User: The target is a DUF1871 domain-containing protein from Planomicrobium.

Target sequence: MVNEEMNKQAGIIMEEWDPLALGGGMYSNPIIDVIEQLQLLDDPSGLAKQIQSIYQISFGIWIPLEKCVAVSYKLLALKFEAKNII

Starting minibinder: NNRRRSSSEEEEEEEEEALRIYREAMRTNNEITDKIIKKRGADDPEVARIISKFEAARIFMEELMAA

In silico complex, binder last:
Amino acid sequence: MVNEEMNKQAGIIMEEWDPLALGGGMYSNPIIDVIEQLQLLDDPSGLAKQIQSIYQISFGIWIPLEKCVAVSYKLLALKFEAKNII
Amino acid sequence: NNRRRSSSEEEEEEEEEALRIYREAMRTNNEITDKIIKKRGADDPEVARIISKFEAARIFMEELMAA
Repeated sequence: MVNEEMNKQAGIIMEEWDPLALGGGMYSNPIIDVIEQLQLLDDPSGLAKQIQSIYQISFGIWIPLEKCVAVSYKLLALKFEAKNII
Repeated sequence: NNRRRSSSEEEEEEEEEALRIYREAMRTNNEITDKIIKKRGADDPEVARIISKFEAARIFMEELMAA
């Protein structure tokens, strides 16, 4: 239950992030991969590097790391709320 | 109104955007770490580990922005 709600909310964050300005629904596969990494990682820079790599593999496009770090913090805030660490 | 002189102005706009992103990320970093400390206490080993990782991420971000 908690992980499912966390995953749903993380998906919403990543769809709204829309770093390539593609519009809704264009990021399903990379978002799945990002959510898997969110389960494994607690460090914002490590998660950011994984996000950058995932989008590079999916789209062939280098998203600036500062954007990846910023969204990583949002994802980690969500995870820590779901785990009652915040 | 159509002065796109352009690569210098684009670089300035990109730098301004990156700085806004950096400042927001650092604000969020502080909010998360403050909340964790208030909730669990700084002496909790899991809190200490998370704060250490967030500090490393802050340093990473500073190095990135200095480049």

Reply: All structures and binding changes here come from computational prediction, not from observation.

User: Does the first trial, binder asparagine 29 to methionine with methionine 65 to tyrosine, cost us anything in binding?

Reply: Yes, predicted binding falls sharply. Met29 still rests against the target's Tyr73 but loses the hydrogen bond Asn29 made to it. Tyr65 presses on the target's Glu66, which Met65 only grazed, while the binder's Ala18 and Phe60 lose contacts. The missing hydrogen bond or the bulkier ring could be responsible. The starting design remains the reference, our best so far.

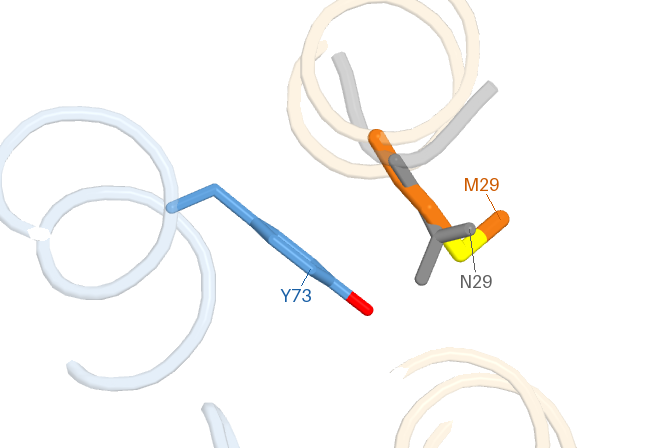
Asparagine 29 to methionine beside Tyr73, with the old side chain in gray, the new one in orange and the target in blue. Throughout, dashed lines are the polar contacts of just the one model drawn; the text counts only contacts that most of the models share.

User: Sort lysine 53 to tyrosine into one of three bins: stronger binder, weaker binder, or no change.

Reply: No real change is predicted, so the swap is not kept. In the binder's second helix, Tyr53 lies against the target's loop residues Asp42 and Asp43, as Lys53 did. The lysine formed no salt bridge with them, which may be why its charge is dispensable.

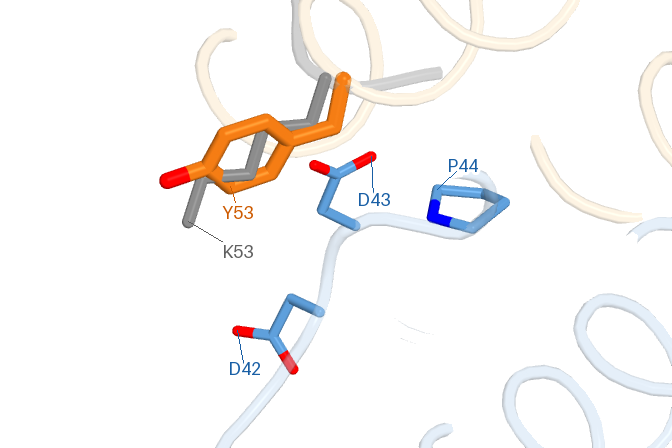
Lysine 53 to tyrosine, with the target's Asp42, Asp43 and Pro44.

User: How does glutamate 24 to arginine alter the interaction with the target?

Reply: It leaves the predicted interaction essentially unaltered. Neither side chain keeps a steady contact with the target from this spot on the first helix, so reversing the charge probably has little to act on. The reference keeps Glu24.

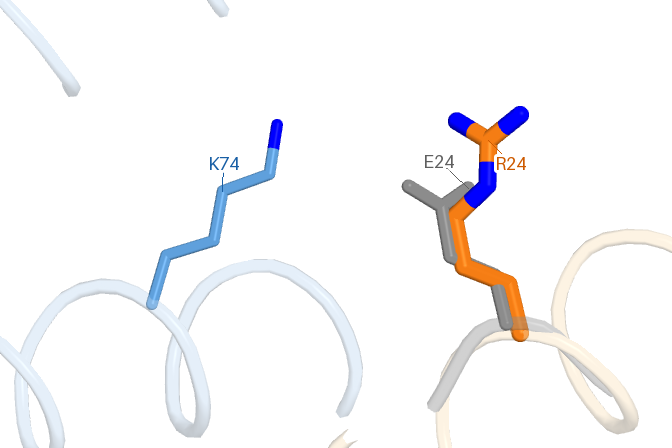
Glutamate 24 to arginine, with the target's Lys74.

User: Does phenylalanine 54 to tyrosine cost us any binding?

Reply: Yes, the predicted loss is large, and Phe54 stays. It sits among the target's Pro44, Tyr73, Leu76 and Phe80. Tyr54 no longer touches Leu76, and the binder's Ile32 and Ile36 come away from Phe80. A hydroxyl needs room and is costly to remove from water, so it likely fits this hydrophobic pocket poorly and disturbs the packing nearby.

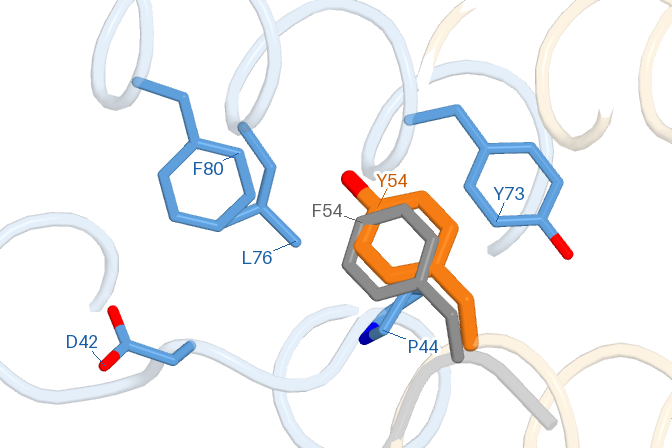
Phenylalanine 54 to tyrosine, with the target's Pro44, Tyr73, Leu76 and Phe80.

User: Which bin fits glutamate 24 to serine with methionine 61 to leucine: stronger, weaker or no change?

Reply: No change, by prediction, and neither swap is kept. Ser24 makes no lasting target contact, like the glutamate. Leu61 takes over Met61's packing against the target's Glu66 and Val69, suggesting that another hydrophobic side chain of similar size can do that job.

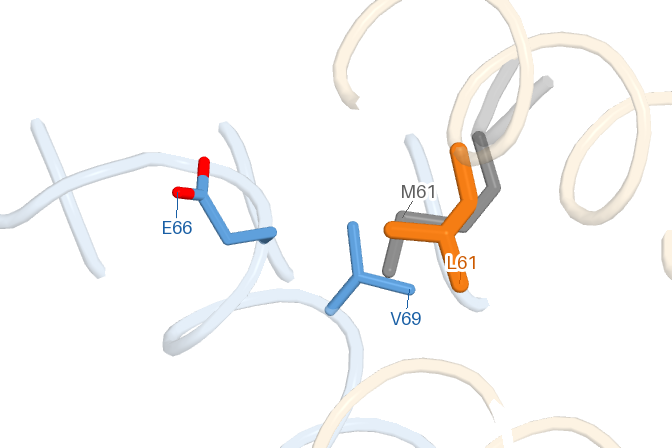
Methionine 61 to leucine, with the target's Glu66 and Val69.

User: How do isoleucine 32 to valine, glutamate 46 to methionine and isoleucine 50 to aspartate together alter the interaction?

Reply: The modelled interaction is diminished, so the reference stands. The shorter Val32 keeps the target's Ala77 and reaches Ile86 but gives up Tyr73 and Phe80. Asp50 loses the target's Ile85 and puts a charge against Phe80, while Met46 drops the glutamate's faint contacts. Poorer hydrophobic cover around Phe80 is a plausible cause, though no single swap can be blamed.

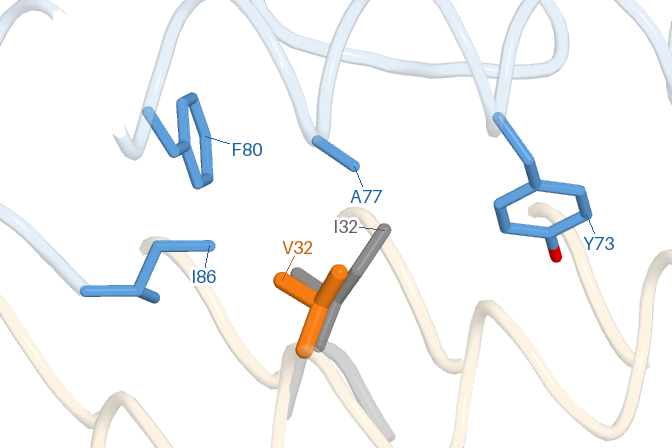
Isoleucine 32 to valine, with the target's Tyr73, Ala77, Phe80 and Ile86.

User: Is there a binding cost to methionine 61 to lysine?

Reply: Yes, predicted binding weakens, and Met61 stays. Lysine might seem a good partner for the target's Glu66, but it holds no steady contact, and the packing on Glu66 and Val69 is gone. With leucine tolerated earlier, this position appears to need a nonpolar side chain.

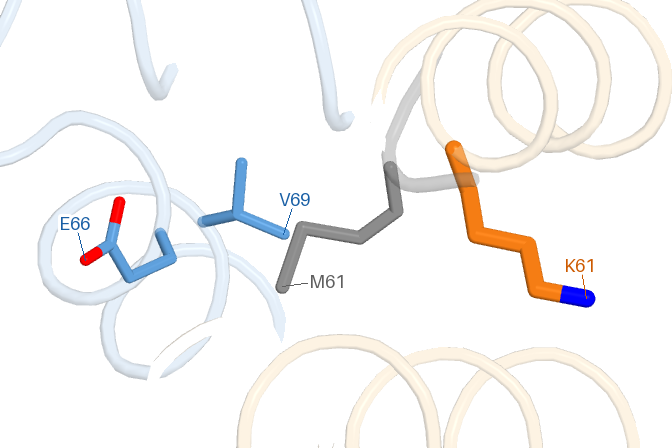
Methionine 61 to lysine, with the target's Glu66 and Val69.

User: Sort lysine 39 to asparagine, isoleucine 50 to alanine and phenylalanine 54 to tyrosine, taken together, into a bin.

Reply: A much weaker binder is predicted, and all are discarded. Asn39 touches the target's Ile86 instead of Ile85, and the small Ala50 keeps Phe80 but loses Ile85. Tyr54 now hydrogen-bonds to the target's backbone at Tyr73 and Ala77, yet the binder's Ile32 and Ile36 again leave Phe80. Tyr54 alone brings a large predicted loss, so it may well account for this one despite its new bonds.

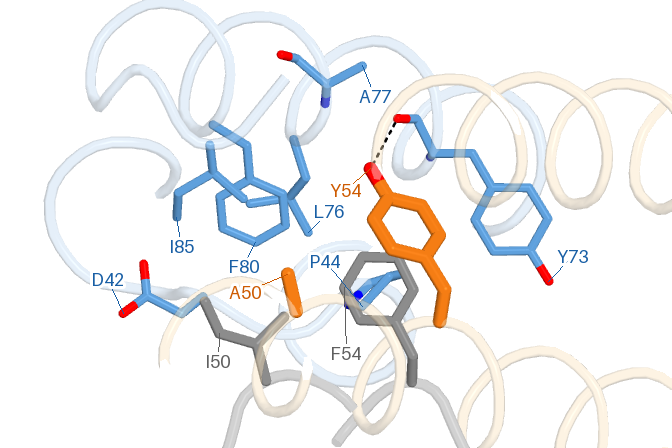
Phenylalanine 54 to tyrosine and isoleucine 50 to alanine, with the target's Pro44, Tyr73, Leu76, Ala77, Phe80 and Ile85.

User: What do isoleucine 21 to methionine, phenylalanine 60 to leucine and leucine 64 to histidine do to the interaction?

Reply: They diminish it in the model, so the reference holds. Met21 keeps Ile21's contacts with the target's Glu66 and Lys67. Leu60 stays on the target's Ser45 but exchanges Lys49 and Val69 for Leu65. His64 remains on Leu65 and replaces packing against Glu66 with a hydrogen bond. That bond may be a poor trade for nonpolar contact, but this trial cannot separate the swaps.

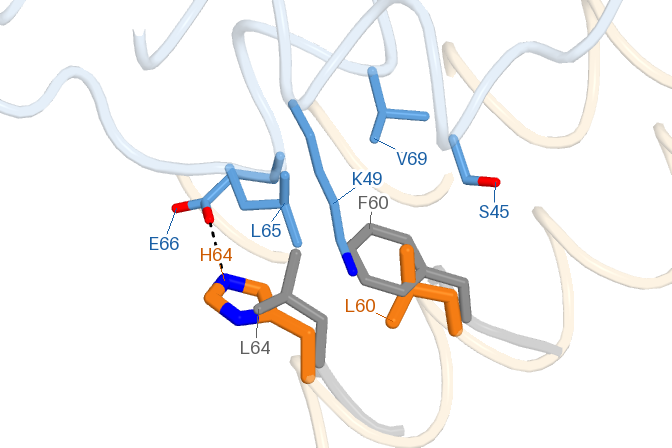
Phenylalanine 60 to leucine and leucine 64 to histidine, with the target's Ser45, Lys49, Leu65, Glu66 and Val69.

User: Does threonine 28 to leucine cost us anything?

Reply: No, it gains predicted binding and becomes the new reference. Thr28, on the first helix, touched only the target's Tyr73, whereas Leu28 also reaches Lys74. The larger nonpolar side chain probably buries more surface along the ring and the lysine's hydrocarbon stem, outweighing the loss of the binder's Met26 contact with Tyr73.

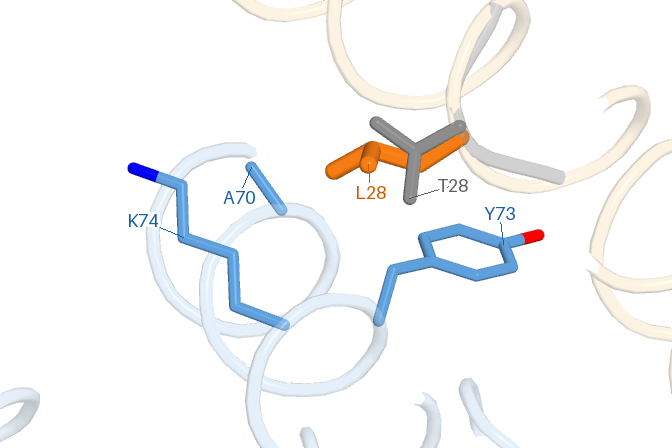
Threonine 28 to leucine, with the target's Ala70, Tyr73 and Lys74.

User: Stronger, weaker or no change for asparagine 29 to histidine with isoleucine 36 to leucine?

Reply: Stronger, by prediction, and both swaps join Leu28 in the reference. His29 preserves the packing and the hydrogen bond with the target's Tyr73, a bond methionine did not make. Leu36 leaves the target's Phe80 but holds Ile85 and Ile86. Elsewhere, the binder's Met26 returns to Tyr73, its Ala57 meets the target's Ser45, and its Glu46 forms a salt bridge with the target's Lys83. These adjustments may contribute, and the credit belongs to the pair.

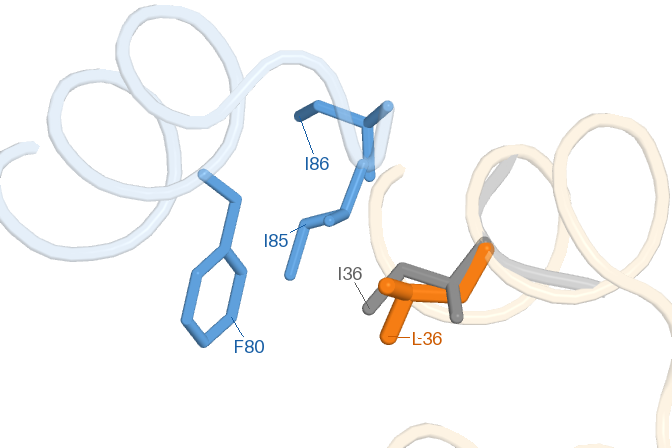
Isoleucine 36 to leucine, with the target's Phe80, Ile85 and Ile86.

User: How does arginine 40 to histidine alter the interaction?

Reply: The computed interaction is about the same, so Arg40 stays. It only brushed the target's Ile85, while His40 hydrogen-bonds to that residue's backbone. The binder's Lys35 and Lys39 gain polar contacts too, but Lys39 loses its packing on Ile85 and the salt bridge to the target's Lys83 disappears. Gains and losses seem to cancel.

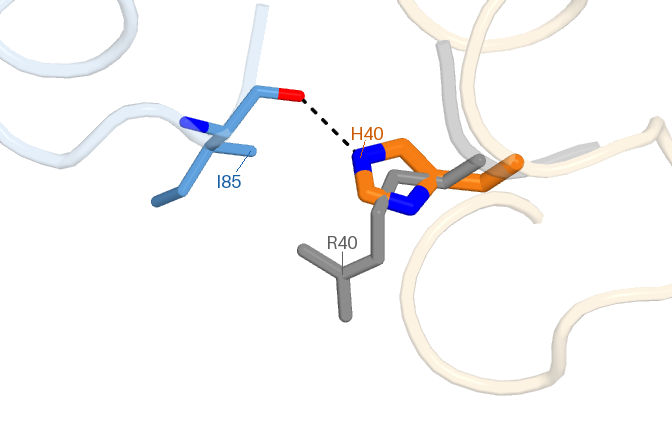
Arginine 40 to histidine, with the target's Ile85.

User: Do we lose binding with isoleucine 21 to threonine, lysine 53 to tyrosine and leucine 64 to isoleucine?

Reply: No, predicted binding improves, and all three enter the reference. Each keeps its predecessor's target partners: Thr21 has Glu66 and Lys67, Tyr53 has Asp42 and Asp43, and Ile64 has Leu65. The binder's Phe60 gains Leu65, while Phe54 loses Leu76. These contacts don't clearly explain the improvement. Tyr53 alone was neutral in the starting design, so the other swaps or the combination may be responsible.

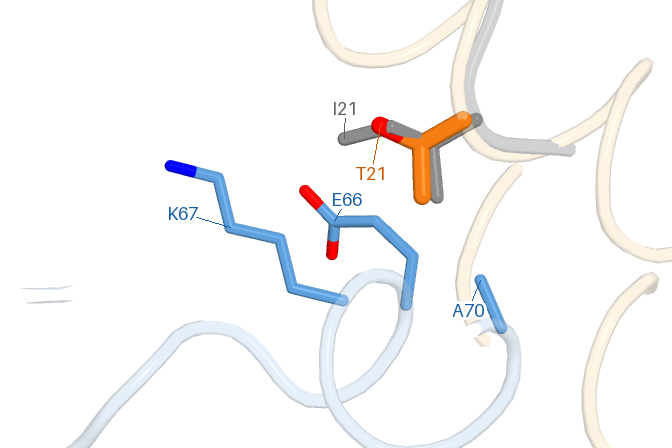
Isoleucine 21 to threonine, with the target's Glu66, Lys67 and Ala70.

User: Which bin does methionine 65 to arginine go in?

Reply: Weaker binder, according to the model, so Met65 is retained. It makes only glancing contact with the target's Glu66, and Arg65 makes no steady contact at all, despite its complementary charge. So small a contact change leaves the drop largely unexplained.

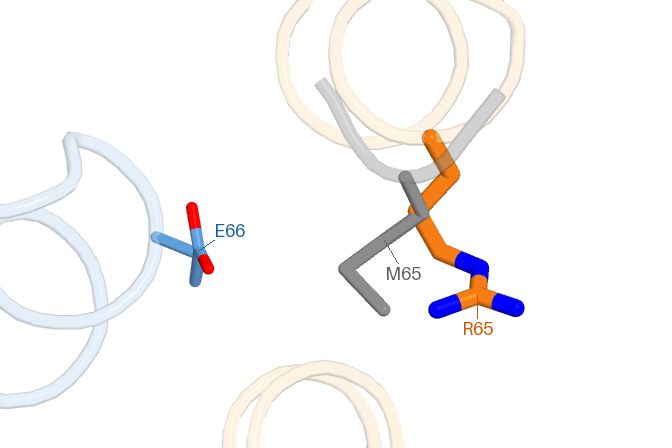
Methionine 65 to arginine, with the target's Glu66.

User: How does arginine 40 to valine with phenylalanine 60 to leucine change the interaction?

Reply: It is predicted to stay about level, and the reference is unchanged. Val40 rests on the target's Ile85, as Arg40 does in this reference. Leu60 keeps the target's Ser45 and Leu65 but loses Lys49 and Val69. The ring therefore seems replaceable here, hinting that the earlier loss involving Leu60 came from its companion swaps, though the surrounding design differs.

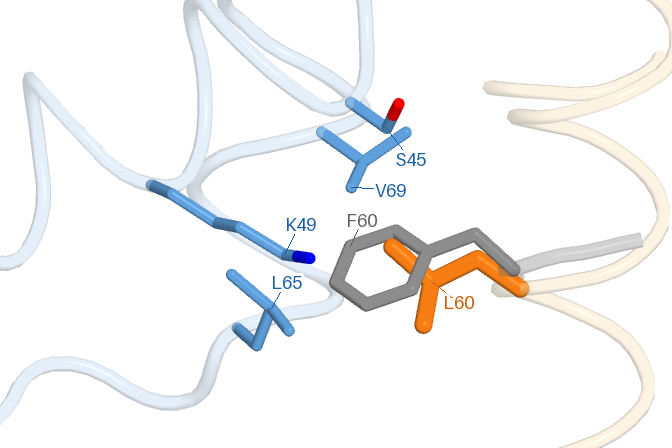
Phenylalanine 60 to leucine, with the target's Ser45, Lys49, Leu65 and Val69.

User: Does glutamate 17 to tyrosine with alanine 25 to methionine cost us binding?

Reply: Yes, predicted binding drops steeply, and neither is kept. Tyr17 forfeits Glu17's salt bridge with the target's Lys67. Ala25 sat against the target's Ala70 and Tyr73, but Met25 touches only Tyr73. The binder's Thr21 also loses its contacts, and Ile32 leaves Tyr73. Methionine may wedge the helices apart where alanine fits closely, though the lost salt bridge could matter as well.

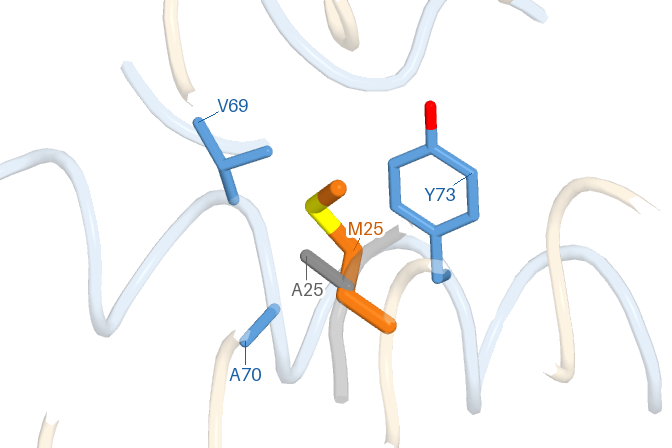
Alanine 25 to methionine, with the target's Val69, Ala70 and Tyr73.

User: Which design is best overall?

Reply: The one carrying Thr21, Leu28, His29, Leu36, Tyr53 and Ile64. It is predicted to bind far better than the start, with a confidently modelled interface.

Its sequence: NNRRRSSSEEEEEEEEEALRTYREAMRLHNEITDKLIKKRGADDPEVARIISYFEAARIFMEEIMAA

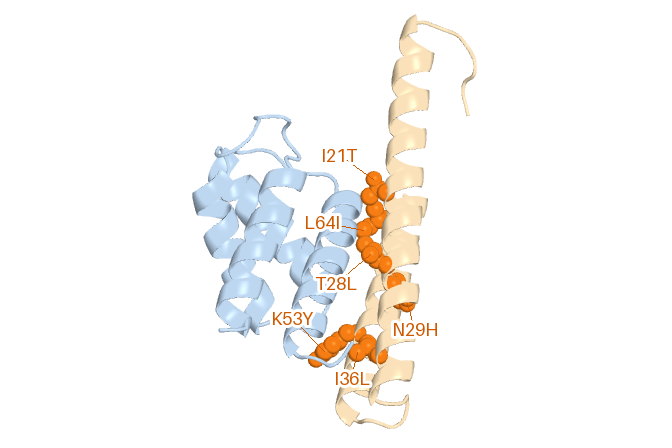
The final complex, with the target in pale blue, the binder in pale orange and side chains that differ from the start as orange spheres.

User: What does this target want from a binder?

Reply: The predictions favor two helices laying mostly nonpolar side chains along the target's stretch from Leu65 to Ile86. The clearest single-swap evidence supports phenylalanine at binder position 54, against the target's Pro44, Tyr73 and Phe80, leucine at 28, across Tyr73 and Lys74, and a hydrophobic residue at 61, over Glu66 and Val69.

Combined swaps give more tentative support to a small residue at binder position 25, a hydrogen-bonding one such as histidine at 29, branched hydrophobic side chains at 32, 36, 50 and 64, and glutamate at 17 to pair with the target's Lys67. Threonine at 21 and tyrosine at 53 belong to a favorable combination, while positions 24, 40, 53 and 60 tolerate some variety.

The predictions argue against tyrosine at binder position 54, lysine at 61 and arginine at 65, and less certainly against bulk at 25 or a charge at 50. An added hydrogen bond or a nearby opposite charge does not reliably improve predicted binding, especially when packing is given up for it.